# A nanobody against an Acinetobacter DUF4240 protein

The starting design was a 126-residue nanobody (VHH) modelled against a DUF4240 domain-containing protein from Acinetobacter, possibly just one domain of it. All structures and binding outcomes here were computed, and none was tested by experiment.

Target sequence: MNYEIKNSYFHKIIRDQKFSEFSEVRYSCFLILDYLIVAGRDLEVSFSFDELRENIDQKISDEDFITSVFYLTREDIKILDQGFSAWKAVEDRYVEVRKEKVLRMINSKQFSHPYTGIELTEDQFFEEVIPFFAVTKYFLDHKNDSI

Starting nanobody: QVQLQESGGGLVQAGGSLRLSCAASGGFSGFFAIAWFRQAPGKAREFAAGILVKIDSTDYEDSVKGRFTISRDNAKNTMYLQMNSLKPEDTAVYYCAARSYSPKIGGYSEAAYDYWGKGTQVTVSS

Computed backbone of the complex, before any changes:
């Protein structure tokens, strides 16, 4: 694995994190960051897990990849924010669902479709309610800053 | 089946210290994250401190930063919470929690945690 660390504000933040030496999480963070600098052009662009996965080195384990995505959502990192969307038939598109509503359903284990109200199993709920990731304003403000 | 068991709670004077322990049957290597949550009387259970297991990255709720230290000992399959400079507002039941890998939920929301201990009471007197 030959990765040259770039000289940017966010690359320095990721470089300076104290990670276990036995994982590729830092490398995964760098690859996701490189992709987001190009593809994350405004607050309206969103990414699925699959889109992030397909655009980085496929040899990285799923555990390292998942860890790196959620690491980038930490409040002290603040590169990504997680949202949820569901199909809204009256608007003929996916529409963002309030995160608090999704989290309450997960916590209570009482699932329904956010827009139709139809009761769902947990598996059906996560087929209908799709997690997505968007870059933050903080990311957009600093992504082109150099050290 | 994973079982989490807390110990080390008790009564302590303000300004004092306690160390909580959480033993995990089977250890921690299979979890995505482990954490301490706390629930003050009449309040919702809230995140206090956590570890992303794969990378040993720690995180803290703002009100405990600098006073609490989360750690783990892999040889003993035990997570610790060292609580220093305790205040009456730290009075709560403290829960050890763990979550497996799931691509569905980020962050430290309690909704993301699948395994919970029974809790240990910490009482800080003025």
């Amino acid at each position: 694995m030959n990765y040259e660390i770039k000289n940017s504000y966010f690359h320095k933040i990721i470089r300076d994190q104290k990670f276990s030496e036995f994982s590729e999480v830092r490398y995964s963070c760098f690859l996701i960051l490189d992709y987001l600098i190009v593809a994350g052009r405004d607050l309206e662009v969103s990414f699925s897990f699959d889109e992030l996965r397909e655009n980085i080195d496929q040899k990285i384990s799923d555990e390292d990849f998942i860890t790196s995505v959620f690491y980038l959502t930490r409040e002290d990192i603040k590169i990504l924010d997680q949202g949820f969307s569901a199909w809204k038939a009256v608007e003929d598109r996916y529409v963002e669902v309030r995160k608090e509503k999704v989290l309450r359903m997960i916590n209570s284990k009482q699932f329904s479709h956010p827009y139709t109200g139809i009761e769902l199993t947990e598996d059906q709920f996560f087929e209908e309610v799709i997690p997505f990731f968007a870059v933050t304003k903080y990311f957009l403000d600093h992504k082109n800053d150099s050290i | 089946q994973v079982q989490l068991q807390e110990s080390g709670g008790g009564l302590v004077q303000a300004g004092g210290s306690l160390r909580l322990s959480c033993a995990a049957s089977g250890g921690f290597s299979g979890f995505f994250a482990i954490a301490w949550f706390r629930q003050a009387p009449g309040k919702a259970r809230e995140f206090a401190a956590g570890i992303l297991v794969k990378i040993d990255s720690t995180d803290y709720e703002d009100s405990v930063k600098g006073r609490f230290t989360i750690s783990r000992d892999n040889a003993k399959n035990t997570m610790y919470l060292q609580m220093n400079s305790l205040k009456p507002e730290d009075t709560a039941v403290y829960y050890c929690a763990a979550r497996s890998y799931s691509p569905k939920i980020g962050g430290y929301s309690e909704a993301a945690y699948d395994y919970w201990g029974k809790g240990t009471q910490v009482t800080v007197s003025s």

Residues are numbered sequentially along each chain, without an antibody numbering scheme.

The nanobody's loops met around the target helix spanning E63 to Y71. In CDR1, F32 lay on that helix. In CDR2, L52 and I55 covered the target's Y71, K54 paired with its E63 and D64, and S57, T58 and D59 engaged its R74. CDR3 ran from the helix across to the target's F49, Q82, I106 and F126.

Each variant was made from, and compared with, the best design up to that point, called the parent.

## The central helix and its flanks

The first variant changed F to D at position 32, where the ring had packed against the target's I66, T67 and F70. This was predicted to destabilize the complex greatly. No reliable pose emerged, probably because a carboxylate is costly to bury on a mostly nonpolar surface.

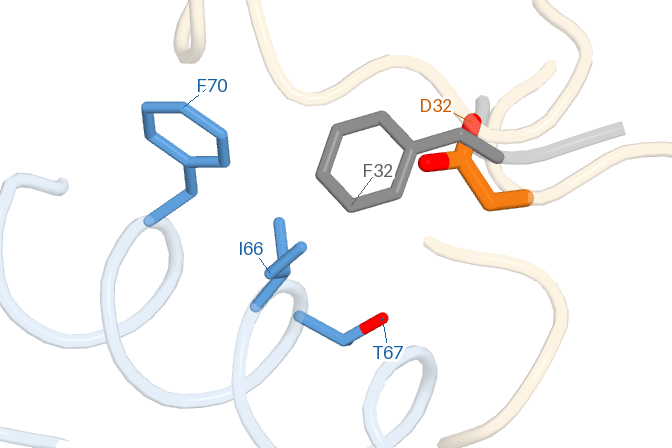
F to D at position 32 beside the target's I66, T67 and F70, with the old side chain gray, the new one orange and target residues blue. These views use one predicted model apiece and draw its polar contacts as dashes; the text goes by what most predictions agree on, which may be fewer bonds.

The next changed K to M at position 54, whose amine had formed salt bridges with the target's E63 and D64. Versus the parent, it was expected to bind far worse. The model could not place it with confidence. Methionine has similar reach but no charge, which suggests that the charge mattered.

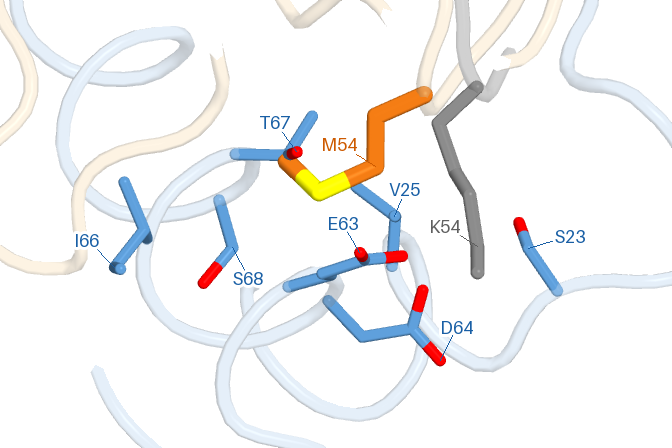
K to M at position 54, laid onto the parent's pose, near the target's E63, D64 and T67.

Position 32 was then changed from F to L, again replacing the ring on the target's I66, T67 and F70. This helped predicted binding greatly, and the variant became the parent. Leucine kept the same partners. In CDR3, Y108 gained packing and a hydrogen bond to the backbone of the target's E75, while K104 lost its backbone bond to Q82. A smaller hydrophobic side chain may have let the loops settle better.

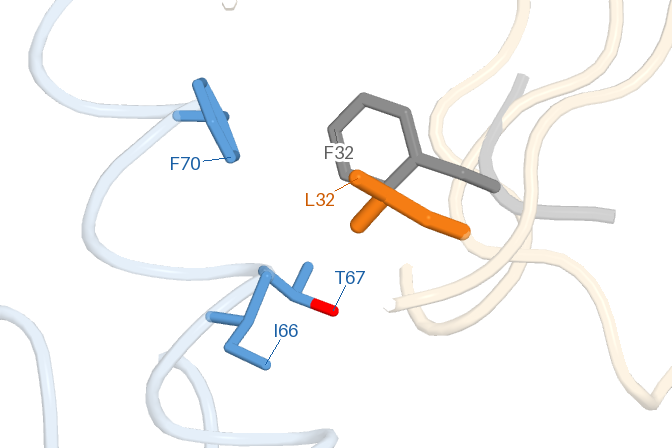
F to L at position 32 against the target's I66, T67 and F70.

In CDR3, Y to Q at position 101 replaced a ring resting on the target's E63 and I66. With glutamine swapped in, the nanobody was modelled as a much weaker binder. Q101 touched only E63. Contacts gained by the binder's K104 and A111 apparently could not make up for uncovering the hydrophobic I66.

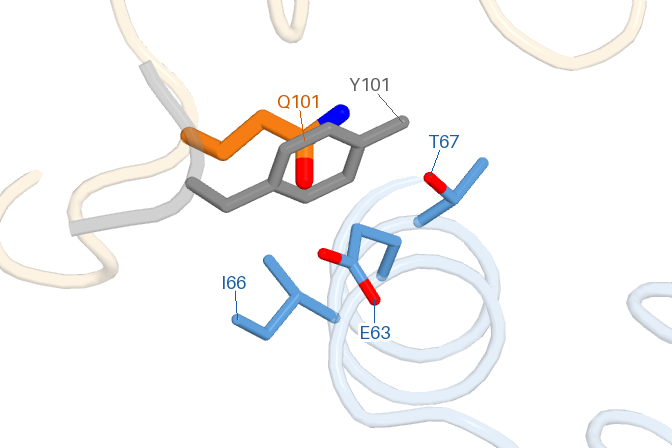
Y to Q at position 101 beside the target's E63, I66 and T67.

I to Q at position 55 altered a residue nestled among the target's F19, V25, T67 and Y71. The computed binding call was sharply weakened relative to the parent. No dependable pose was found, plausibly because this greasy pocket suits an amide poorly.

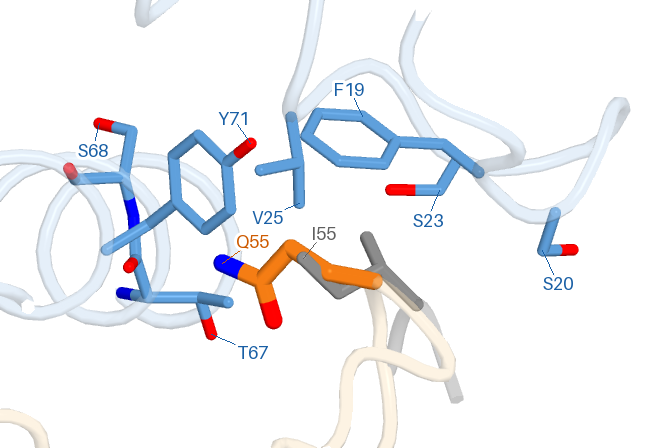
I to Q at position 55, laid onto the parent's pose, among the target's F19, V25, T67 and Y71.

One variant combined L to Y at position 52 with Y to K at position 101. The leucine had touched the target's Y71, and the tyrosine its E63 and I66. The pair was predicted to be strongly destabilizing, and the binding mode was uncertain. Crowding at 52 or losing the ring at 101 could each have been responsible.

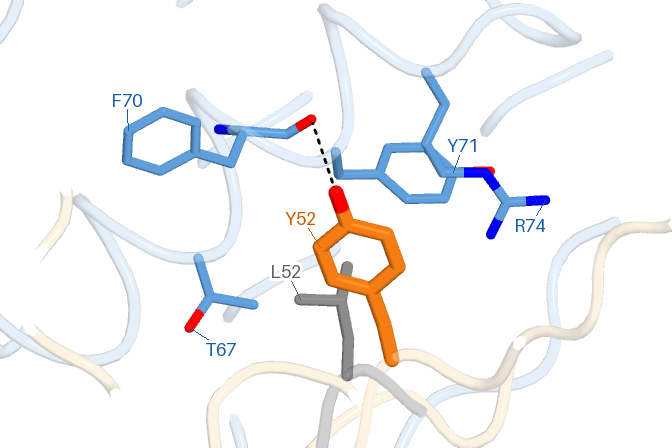
L to Y at position 52 near the target's T67, F70, Y71 and R74.

Another paired D to N at position 59 with Y to H at position 101. The aspartate had lain against the target's R74, close to the like-charged D76, and the tyrosine on E63 and I66. The variant was expected to bind worse than the parent. Both new residues kept the packing, but the binder's L32 left I66, I55 left T67, and Y108 lost its hydrogen bond to E75. The fit seemed looser, though neither mutation could be singled out.

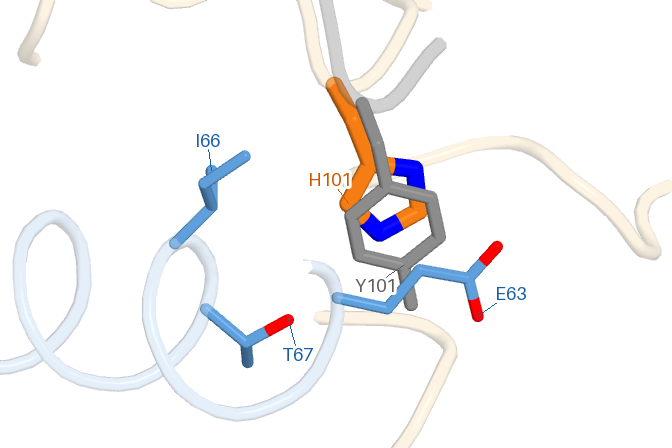
Y to H at position 101 beside the target's E63, I66 and T67.

Next came L to Y at position 32 with S to N at position 57. The leucine had covered the target's I66, T67 and F70, and the serine had hydrogen-bonded to R74. Together they badly hindered modelled binding. N57 kept that bond and reached F19 and Y71, but Y32 retained only T67, and the binder's T58 lost its bond to R74. Poor seating of the tyrosine is one possible cause, despite new CDR3 contacts that included a salt bridge from K104 to the target's E122.

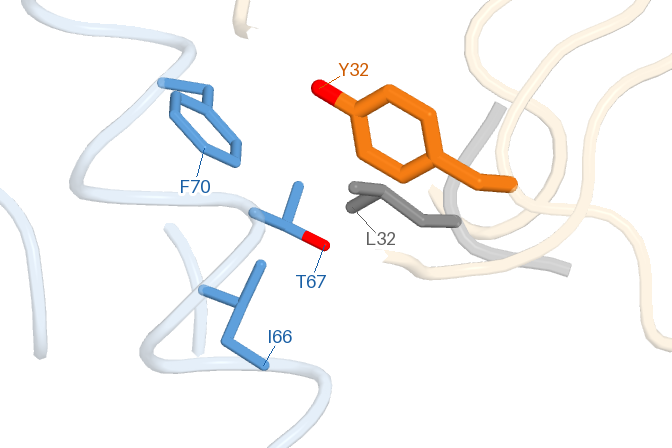
L to Y at position 32 beside the target's I66, T67 and F70.

I to F at position 55 put a ring where isoleucine had met the target's F19, V25, T67 and Y71. The swap gave a much weaker predicted binder. F55 reached the target's R26 and C29 but left T67, and the binder's Y108 lost its hydrogen bond to E75. Hydrophobicity alone seemed insufficient, with shape probably mattering too.

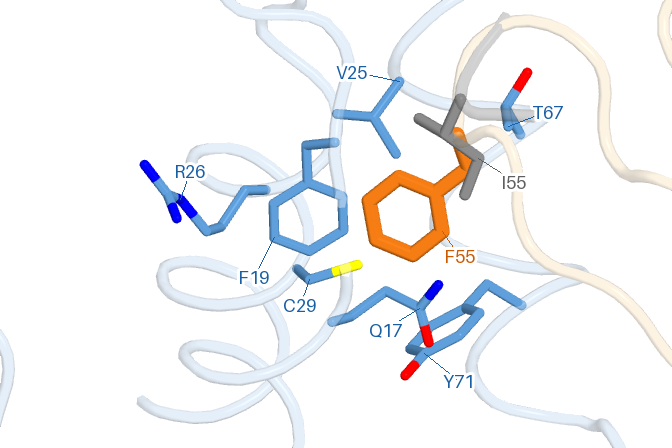
I to F at position 55 among the target's F19, V25, R26, C29, T67 and Y71.

L to Y at position 32 was also combined with S to Y at position 57, replacing the leucine on the target's I66, T67 and F70 and the serine bonded to R74. Computed binding was greatly weakened, with no trustworthy pose. The added bulk may not have fitted, although tyrosine at 32 was never tested alone.

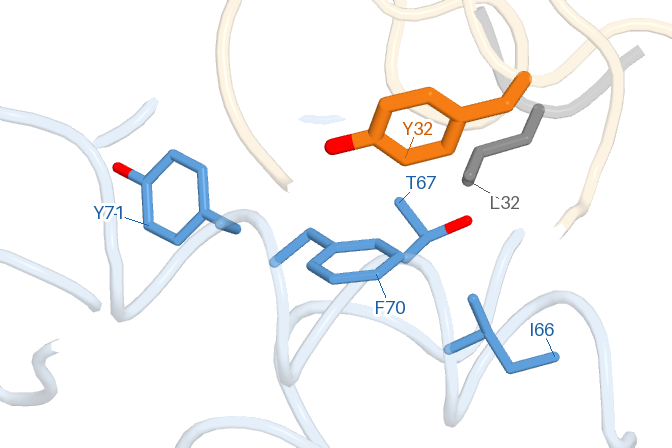
L to Y at position 32 near the target's I66, T67, F70 and Y71.

## CDR3 and the Q82 side of the site

Y to I at position 101 came with G to Q at position 106. The tyrosine had packed on the target's E63 and I66, and the glycine backbone had bonded to Q82. The complex was predicted to be far less stable. Those contacts survived and Q106 added packing on the target's F70, T73 and Q82, while the binder's Y108 lost its hydrogen bond to E75. The contacts did not explain so large a drop.

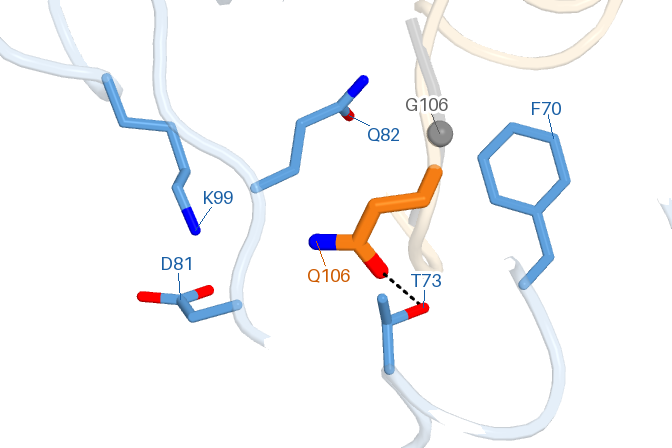
G to Q at position 106 near the target's F70, T73 and Q82.

P to F at position 103 replaced a proline that touched the target's F49. This variant was expected to bind better and became the parent. F103 had no persistent target contact, but neighbouring K104 regained its backbone bond to the target's Q82. Removing proline's constraint may have relaxed the loop. That bond had also appeared in poorer variants, so it was unlikely to be the whole explanation.

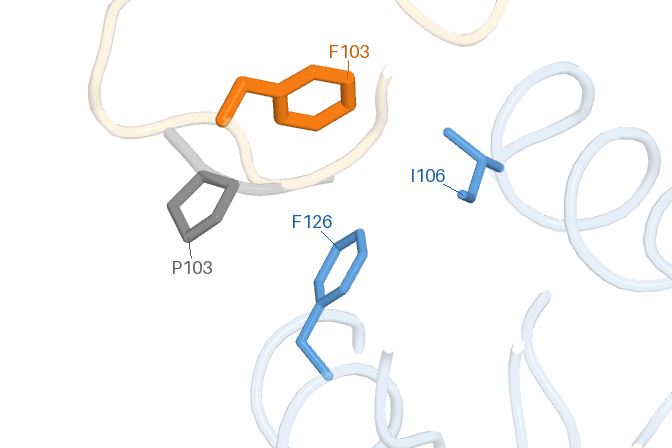
P to F at position 103, with the old binder laid onto the new pose, near the target's I106 and F126.

## CDR2 and the E63 to Y71 face

L to G at position 52 and I to V at position 55 shrank neighbouring side chains. Both had touched the target's Y71, and I55 had also packed on F19, V25 and T67 and bonded through its backbone to S20. The pair greatly hindered predicted binding. G52 made no lasting contact, and V55 lay on Q17, F19 and Y71. The binder's K54 took over the S20 bond and L32 left F70, suggesting that an underfilled CDR2 had slipped.

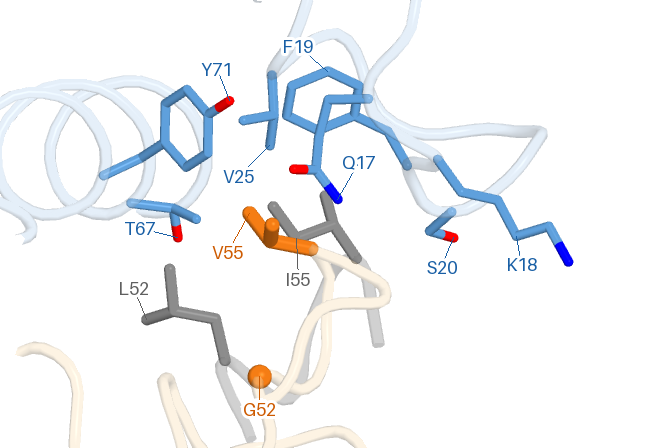
I to V at position 55 and L to G at position 52 near the target's Q17, F19, S20, V25 and Y71.

Y to N at position 101 put a short amide in place of the ring on the target's E63 and I66. The result was a far weaker binder in the model. N101 only grazed E63, and the binder's E110 lost contact with the target's N107. Like glutamine, asparagine seemed unable to cover I66.

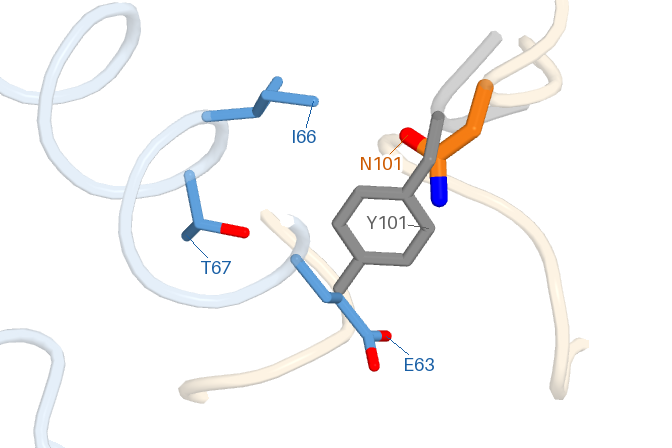
Y to N at position 101 beside the target's E63, I66 and T67.

K to Y at position 54 was paired with E to N at position 110, which had respectively salt-bridged to the target's E63 and D64 and touched its N107. The predicted call was much weaker than the parent, and no pose was convincing. Loss of the positive charge would fit the methionine result, though position 110 may have contributed.

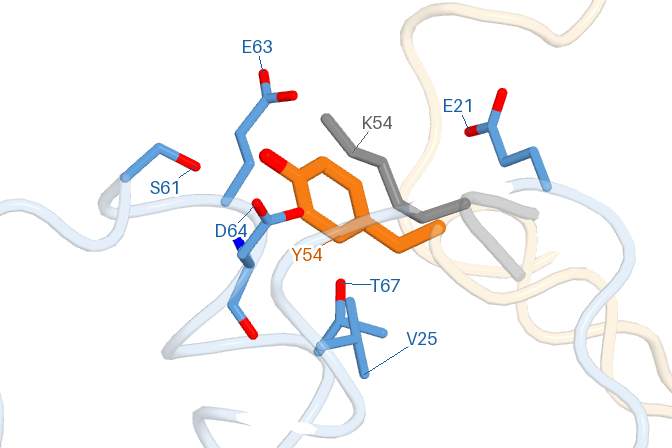
K to Y at position 54, laid onto the parent's pose, near the target's E63, D64 and T67.

K to E at position 54 reversed the charge that had paired with the target's E63 and D64. It was computed to destabilize the complex severely. No credible placement resulted, consistent with repulsion between carboxylates.

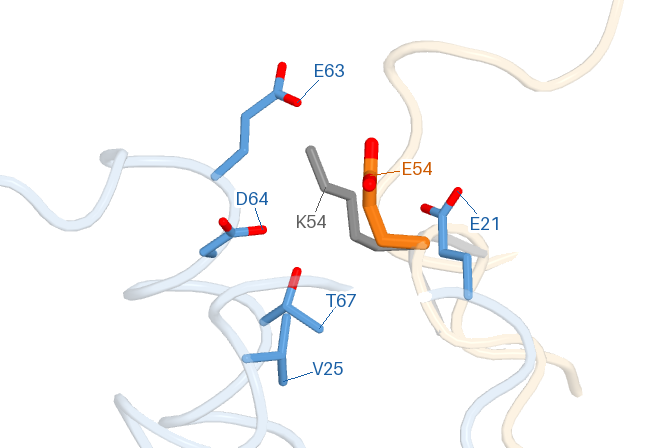
K to E at position 54, laid onto the parent's pose, near the target's E21, E63 and D64.

I to Y at position 55 replaced the residue that packed on the target's F19, V25, T67 and Y71 and bonded to S20. It was expected to bind far worse than the parent, and its pose was unresolved. As with phenylalanine, a ring probably fitted the pocket badly.

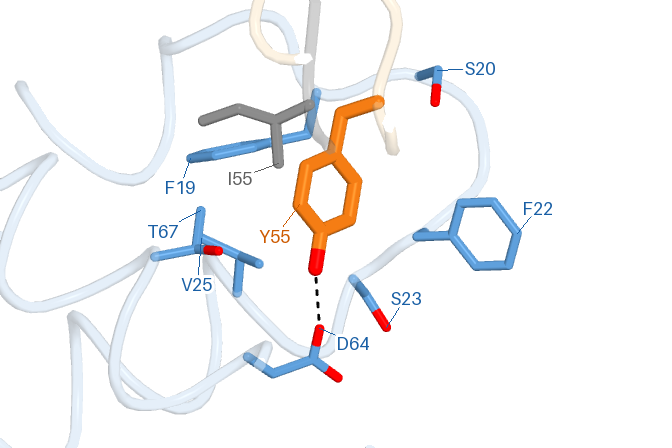
I to Y at position 55 near the target's F19, S20, V25 and T67.

## The R74 to D76 loop

R to Q at position 99 came with Y to R at position 108. R99 had only brushed the target's F70, while Y108 had packed on E75 and bonded to its backbone. The pair helped predicted binding and was carried forward. Q99 had no stable contact, and R108 kept the packing and formed a salt bridge with E75. The binder's F103 gained contact with I106, and K104 with F49 and F70, while D59 lost its packing and salt bridge with R74. The new charge pair is a plausible reason, but neither mutation was isolated.

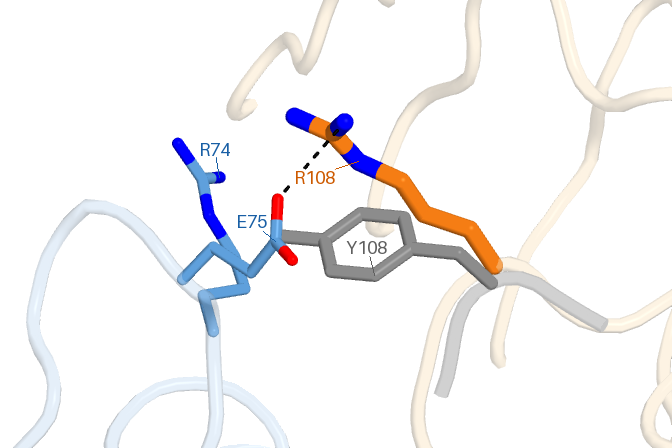
Y to R at position 108 beside the target's R74 and E75.

## The resulting interface

That variant was the best overall. It had a confidently modelled interface and was predicted to bind far better than the start, carrying F to L at position 32, R to Q at 99, P to F at 103 and Y to R at 108.

Final nanobody: QVQLQESGGGLVQAGGSLRLSCAASGGFSGFLAIAWFRQAPGKAREFAAGILVKIDSTDYEDSVKGRFTISRDNAKNTMYLQMNSLKPEDTAVYYCAAQSYSFKIGGRSEAAYDYWGKGTQVTVSS

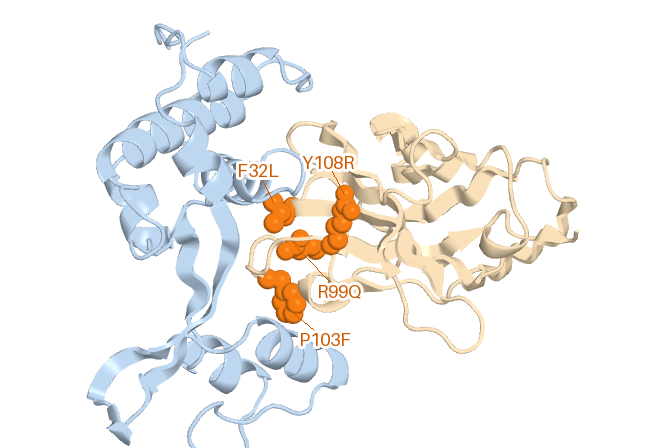
The final complex, with the target pale blue, the binder pale orange and side chains that differ from the start as orange spheres.

Along the target's central helix, the predictions favored leucine at binder position 32 over I66, T67 and F70, lysine at 54 against E63 and D64, and tyrosine at 101 over E63 and I66. They favored isoleucine at 55 in the F19, V25 and Y71 pocket. Leucine at 52, serine at 57 and glycine at 106 stayed in place, though their replacements were tested only in pairs.

In CDR3, the predictions preferred phenylalanine to proline at 103, and arginine at 108 facing the target's E75 when accompanied by glutamine at 99. That loop also held the target's Q82 through backbone bonds and covered its hydrophobic F84, I106 and F126.

The predictions argued against an acid at 32, a neutral or acidic residue at 54, an amide or aromatic ring at 55, and an amide at 101. They favored well-fitted nonpolar side chains and complementary charges over added bulk.